Designing an antibody Fv against 7,8-dihydroneopterin aldolase

The target, 7,8-dihydroneopterin aldolase from Actinomycetota: MDEIRLRGLTVTGHHGVFEQEKREGQPFVIDATLGVDTREAARTDHLGDTVDYGALADELAEIVAGPSFDLIETLAERLAETALELAGVQWVEIVVHKPQAPIARQFADVAVKIRRERS

The starting Fv, numbered sequentially along each chain: VH: QVQLQQPGAEVVKPGASVRLSCKASGYTFTKSDTNWVKQRPGQGLEWIGNIYPGVGLTNHNEKFKSKATLTADTSSSTAYMQLSSLTSDDSAVYYCARGQPGNFALDYWGQGTTLTVSS VL: DVQMTQSPASLSVSVGETVTITCRASENIGFLLAWYQQKQGKSPQLLVYAADNLAAGVPSRFSGSGSGTQYSLKINSLQSEDFGSYYCQHAFFSSSTFGSGTKLEIK

A model of the two together, with the target as the first chain:
């Protein structure tokens, strides 16, 4: 199955358990990979026959910037649910990166990766 | 070796502007924030603000929001702070320092630039 | 914004003594606290990050502790090179506040 990939969507969000996270926020980086069939859009060359990844980026950004969740797992699930509502999307892979996660040790990145399929 | 290089001194006239530099080496500049700290003679440390060059975000202590402009050049791994409308109160040592993701401690400091605002 | 109250402002002690410096935060800051040493005429240097982790190269006679709103830096068996100024700091992504400092002087 063909894929559409949206990578590096960076949005300030307020997700986390720390009061400072809920108040100040931090950047989250979202990667979304959509399982789609691109052949009809390629045949017709019509924007209406493909997934509107511009609109998807806006919707995902609104969720990341929206109400706070304690866990990035919860955020990832909500992003996946939204992506699967788009016509033509058969499955989605969401990666939520939280590079400034408050962790008492040194680290390079913290991320959650999930895959969800249309039932 | 992590290093932050700053000029040792700058002498400027009241009412002028100055741009202080902080050249980073020995680490990935875009993976950390660069912080600016003011210290007047015989006084304590005062956080001015920071810049996250990898995500293009700057933050300020409210006291310095109209005084300091923070920028970075990722191609040269150099952070800059421009101070405007200089007065004798701006005479101080200005440090740059690298922040650690997740714990926000300033683990490496430049040598400081001594700014003298004098007629 | 988080306010940091550091005490004492100065302390006169002898080599070999044990010293405790304290910081109080205006709200729960968890582990988001660091300690710095500044010797006269030099840049500050990180001593403790995340409340209780020693930075690389810091002697084991230094220790950080605390949680919530109360934090301490302890120096056991003080050495002559330990005299100088000490600062606590709370910081997160977009804000930072230093304590007012503690000057540690030779008695």
């Amino acid at each position: 199955m063909d894929e559409i990939r949206l990578r590096g969507l960076t949005v300030t969000g307020h997700h986390g358990v720390f009061e400072q996270e809920k108040r100040e926020g931090q950047p989250f980086v979202i990667d979304a990979t959509l399982g789609v069939d691109t052949r009809e859009a390629a045949r017709t060359d019509h924007l209406g026959d493909t997934v509107d990844y511009g609109a998807l980026a806006d919707e995902l950004a609104e969720i990341v910037a929206g109400p706070s969740f304690d866990l990035i797992e919860t955020l990832a699930e909500r992003l996946a649910e939204t992506a699967l509502e788009l016509a033509g999307v058969q499955w989605v892979e969401i990666v939520v990166h939280k590079p400034q996660a408050p962790i008492a040790r040194q680290f390079a990145d913290v991320a959650v990766k999930i895959r969800r399929e249309r039932s | 070796q992590v290093q932050l290089q700053q000029p040792g001194a700058e002498v400027v006239k009241p009412g002028a502007s100055v741009r202080l530099s902080c050249k980073a080496s020995g680490y990935t500049f875009t993976k950390s924030d660069t912080n600016w700290v003011k210290q007047r003679p015989g006084q304590g440390l005062e956080w001015i603000g920071n810049i996250y060059p990898g995500v293009g975000l700057t933050n300020h202590n409210e006291k310095f929001k109209s005084k300091a402009t923070l920028t970075a050049d990722t191609s040269s791994s150099t952070a800059y702070m421009q101070l405007s409308s200089l007065t004798s109160d701006d005479s101080a040592v200005y440090y740059c320092a690298r922040g650690q993701p997740g714990n926000f401690a300033l683990d490496y400091w430049g040598q400081g630039t001594t700014l003298t605002v004098s007629s | 914004d988080v306010q940091m109250t550091q005490s004492p402002a100065s302390l006169s002690v002898s080599v070999g003594e044990t010293v405790t410096i304290t910081c109080r935060a205006s709200e729960n800051i968890g582990f988001l606290l660091a300690w710095y040493q500044q010797k006269q005429g030099k840049s500050p240097q990180l001593l403790v990050y995340a409340a209780d982790n020693l930075a690389a190269g810091v002697p084991s006679r230094f220790s950080g502790s605390g949680s919530g709103t109360q934090y301490s830096l302890k120096i056991n068996s003080l050495q002559s090179e330990d005299f100088g100024s000490y600062y606590c700091q709370h910081a997160f992504f977009s804000s930072s506040t230093f304590g007012s400092g503690t000057k540690l002087e030779i008695k």

Every structure and outcome here is a model's prediction, plausible but untested by experiment.

1. What happens with light-chain L32F+F92Y+S95A? L32 lies against target F18 and Q20, F92 against Q20, E21 and E24, and S95 hydrogen-bonds to E24. The variant ranks lower, so the starting Fv remains the working design. F32 adds target P102 and Y92 hydrogen-bonds to G25 and Q26, but A95 has no hydroxyl to offer E24, and light-chain S94 loses its backbone bond to that glutamate. A looser hold on E24 may be the cost, though no single substitution can be blamed.

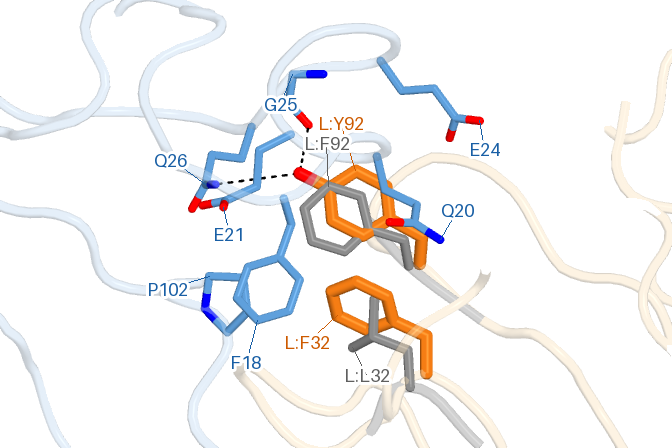
Light-chain F92Y and L32F near target F18, Q20, E24, Q26 and P102, with old side chains gray, new ones orange and target residues blue. In every panel, a dashed line is a polar contact in that particular model; the text counts only contacts that most of the models share.

2. How does heavy-chain V55F fare? This CDR-H2 valine only grazes target T10. The substitution is expected to enhance affinity and joins the working design. The phenylalanine reaches target P27 and P99, probably because its broad ring spans a gap that valine cannot, and prolines offer good nonpolar surfaces for aromatic packing.

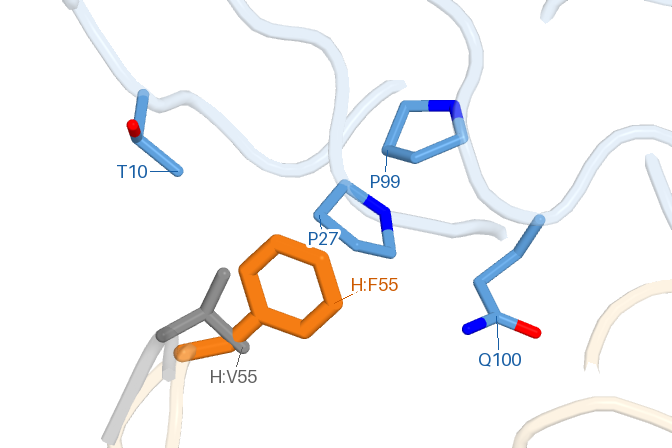
Heavy-chain V55F with target T10, P27, P99 and Q100.

3. What does light-chain G30E do? The glycine, in CDR-L1, makes marginal contact with target F18. This variant ranks higher and becomes the working design. E30 rests against F18, while light-chain L32 loses that contact. No salt bridge appears, so the gain may come from glutamate's methylene groups covering the ring.

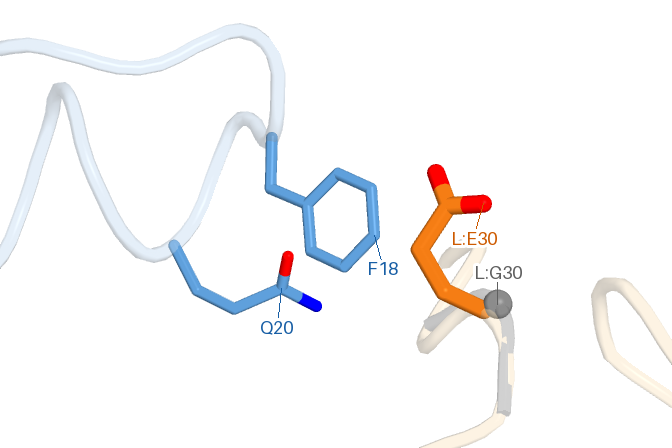
Light-chain G30E with target F18 and Q20.

4. What comes of light-chain Y49N+A50M+F93H? Framework Y49 brushes target A104 and Q106, A50 in CDR-L2 sits against A104, and F93 in CDR-L3 contacts Q26, P27 and Q100. The combination ranks far lower and is dropped. The model cannot place this variant with confidence, leaving no new contacts to interpret. Crowding by methionine or the loss of hydrophobic surface could contribute, but this round cannot separate them.

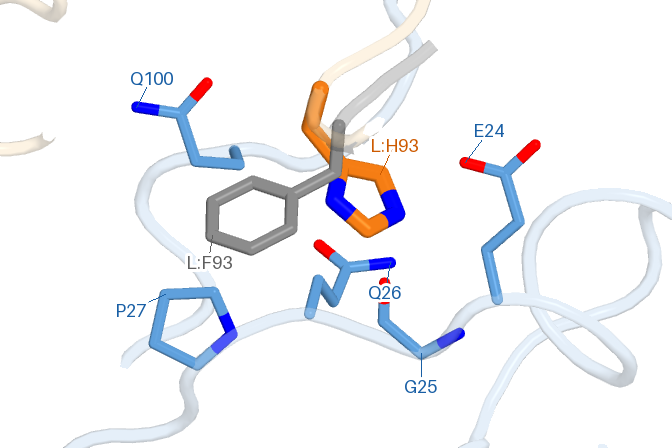
Light-chain F93H laid onto the earlier design's pose, with target Q26, P27 and Q100.

5. What is the effect of light-chain S94H? This CDR-L3 serine hydrogen-bonds to target E24, with both backbone and side chain involved. Histidine is expected to reduce affinity sharply, and serine stays. H94 still touches E24 and bonds to its backbone, but light-chain F92 loses target P102 and F93 loses Q26. The larger ring seems to unsettle its neighbors in the loop.

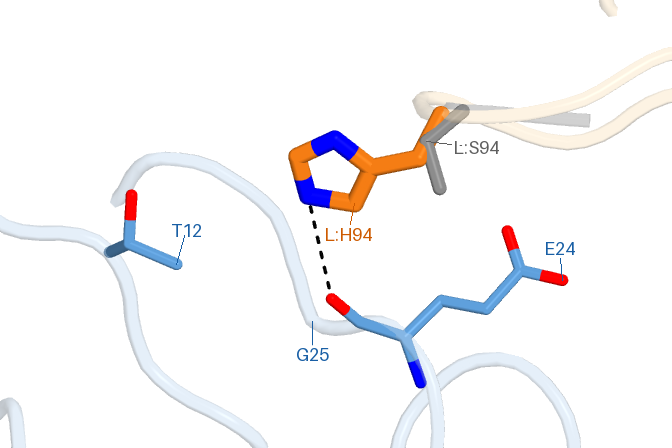
Light-chain S94H with target T12, E24 and G25.

6. How does heavy-chain N103P compare? The asparagine, in CDR-H3, just reaches target I103. The ranking is essentially unchanged, and the working design keeps asparagine. Proline skims target I103 through Q106, and heavy-chain F104 gains target P102, but heavy-chain G102 loses its backbone hydrogen bond to target Q100. These changes may cancel.

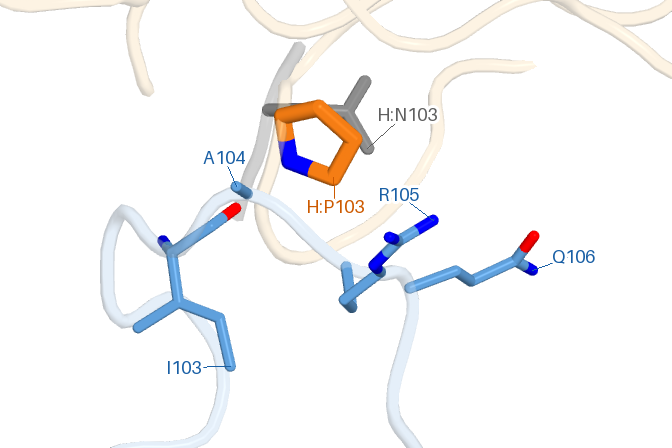
Heavy-chain N103P with target I103, A104, R105 and Q106.

7. What about light-chain S94Y, again replacing the serine that bonds to target E24? It ranks much lower and is discarded. No reliable binding arrangement emerges. Tyrosine keeps a hydroxyl but holds it much farther from the backbone, and together with the histidine result this suggests that a ring fits poorly here.

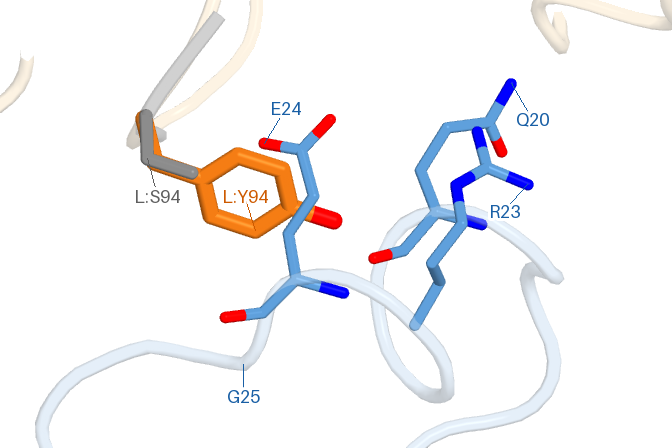
Light-chain S94Y laid onto the earlier design's pose, with target Q20, R23, E24 and G25.

8. Where does heavy-chain L57M lead? This CDR-H2 leucine has only a glancing contact with target T12. The variant ranks level with the working design and is not kept. Methionine settles against target P27, perhaps adding little because heavy-chain F55 already covers that proline.

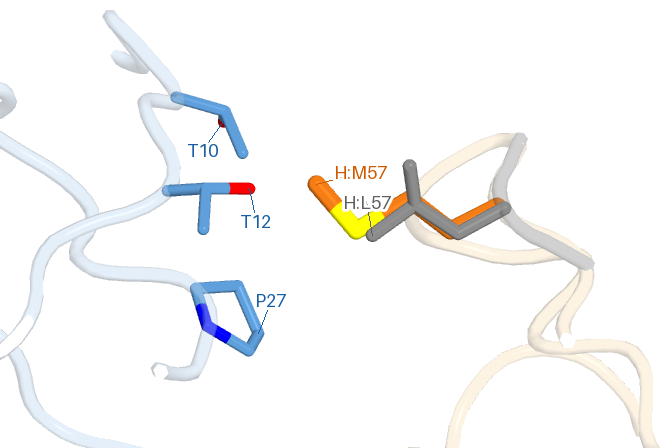
Heavy-chain L57M with target T10, T12 and P27.

9. What follows from light-chain F93I? The phenylalanine lies against target Q26, P27 and Q100. Predicted affinity is about the same, so F93 remains. Isoleucine keeps Q26 and Q100, gives up P27 and makes a backbone hydrogen bond to E24. An aromatic ring thus appears unnecessary if another hydrophobic group takes its place.

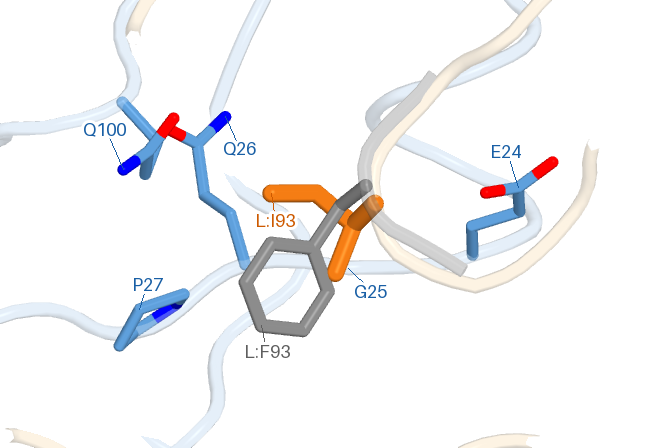
Light-chain F93I with target E24, Q26, P27 and Q100.

10. What does heavy-chain S32F bring? This CDR-H1 serine has no consistent contact with the target. The ranking hardly moves, and the substitution is set aside. Phenylalanine finds no lasting partner either, which probably explains the neutral result.

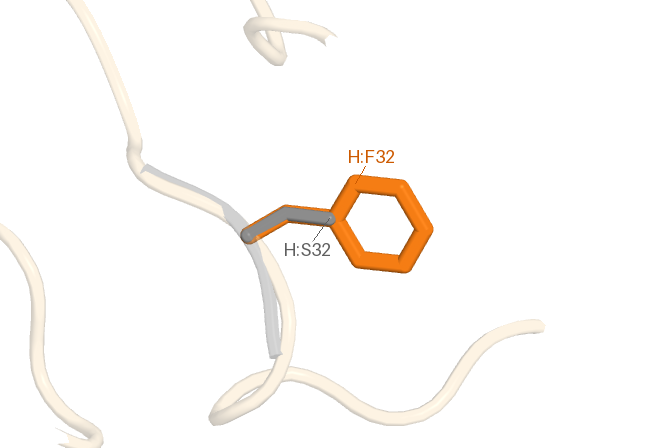
Heavy-chain S32F, with no target residue close enough to be drawn.

11. What happens when heavy-chain S32F+N103P is combined with light-chain L32F? Heavy-chain S32 stands clear of the target, N103 grazes target I103, and light-chain L32 contacts Q20. The combination is expected to enhance affinity, and all three enter the working design. Light-chain F32 now lies against target F18 and P102, heavy-chain P103 against A104 and R105, and heavy-chain F32 brushes Q106. Heavy-chain Y52, F55 and L57 also gain packing, which may help offset lost backbone bonds to target Q100 and Q20 and the lost contact between heavy-chain F104 and target Q100. Both heavy-chain substitutions are neutral alone and light-chain L32F is never tested alone, so the credit belongs to the set.

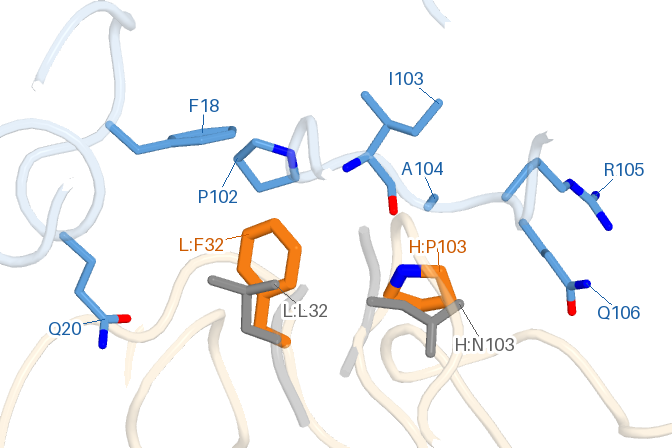
Light-chain L32F and heavy-chain N103P with target F18, Q20, P102, A104 and R105.

12. How does light-chain F93W turn out? F93 still contacts target Q26, P27 and Q100. Tryptophan ranks lower and is not adopted. It packs against G25 and bonds to its backbone but leaves target Q100, while light-chain F92 loses E24 and S94 loses its backbone bond there. Since isoleucine is tolerated, the bulkier indole probably shifts the loop.

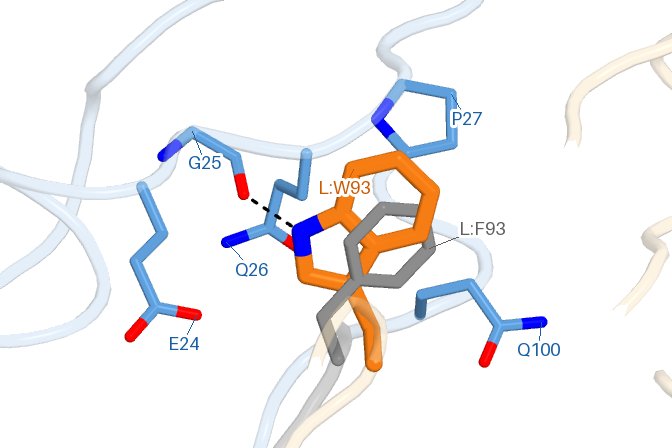
Light-chain F93W with target E24, G25, Q26, P27 and Q100.

13. What does light-chain F32Y change? The phenylalanine rests against target F18 and P102. A large reduction in affinity is expected, and F32 is retained. The Fv docks differently, with Y32 hydrogen-bonding to target D31 and the backbone of G8. The added hydroxyl may be hard to accommodate in the original nonpolar contact.

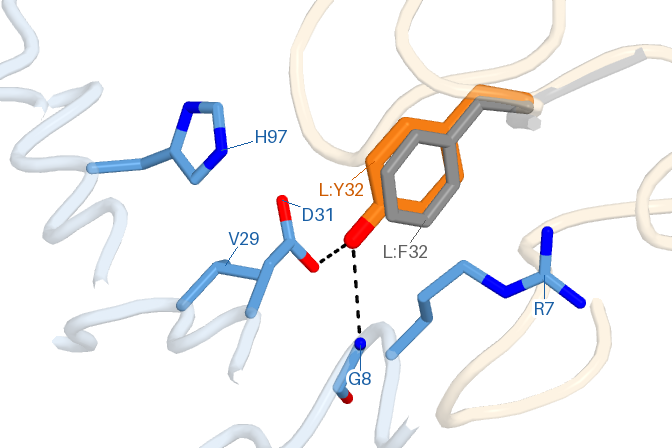
Light-chain F32Y with target R7, G8, V29, D31 and H97, the old binder laid onto the new pose.

14. What results from light-chain S95T? This CDR-L3 serine hydrogen-bonds to target E24. The two designs rank about equally, and serine stays. Threonine preserves the bond and adds packing on E24, while heavy-chain P101 loses target Q100. Either small hydroxyl side chain seems to serve.

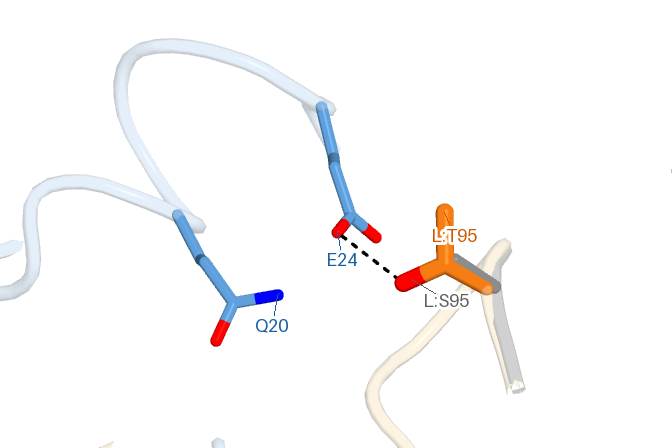
Light-chain S95T with target Q20 and E24.

The best design overall comes from round 11 and carries heavy-chain S32F+V55F+N103P and light-chain G30E+L32F. It ranks far higher than the starting Fv, and its interface is predicted with confidence.

Its sequence: VH: QVQLQQPGAEVVKPGASVRLSCKASGYTFTKFDTNWVKQRPGQGLEWIGNIYPGFGLTNHNEKFKSKATLTADTSSSTAYMQLSSLTSDDSAVYYCARGQPGPFALDYWGQGTTLTVSS VL: DVQMTQSPASLSVSVGETVTITCRASENIEFFLAWYQQKQGKSPQLLVYAADNLAAGVPSRFSGSGSGTQYSLKINSLQSEDFGSYYCQHAFFSSSTFGSGTKLEIK

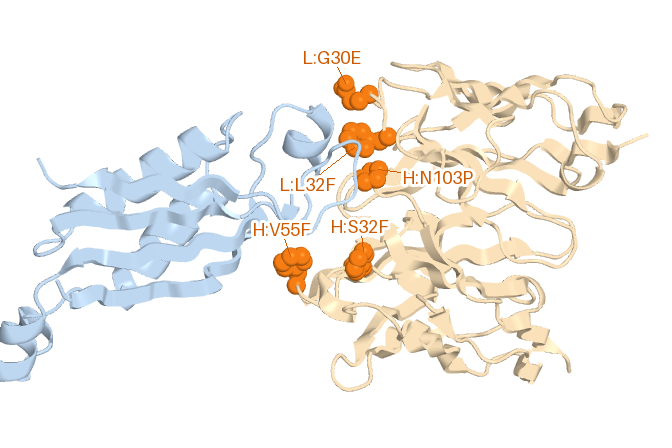
The whole final complex, with the target pale blue, the binder pale orange and side chains that differ from the start as orange spheres.

What does this target want from a binder? The predictions favor covering its exposed rings: phenylalanine at heavy-chain 55 for target P27 and P99, glutamate rather than glycine at light-chain 30 for F18, and phenylalanine at light-chain 32 for F18 and P102. That last choice is supported in combination with heavy-chain F32 and P103, the proline lying against target A104 and R105. Light-chain F31, F92 and E27, never varied alone, supply further packing and a salt bridge from E27 to target R23.

Around target E24, the predictions favor small hydrogen-bonding side chains, with serine at light-chain 94 and serine or threonine at 95, beside a moderately sized hydrophobic residue, phenylalanine or isoleucine, at 93. They disfavor histidine or tyrosine at light-chain 94, tryptophan at 93, tyrosine at 32 and the light-chain Y49N+A50M+F93H combination. A new hydrogen bond is no guarantee of predicted gain when it comes with a disturbed loop or a different docking position.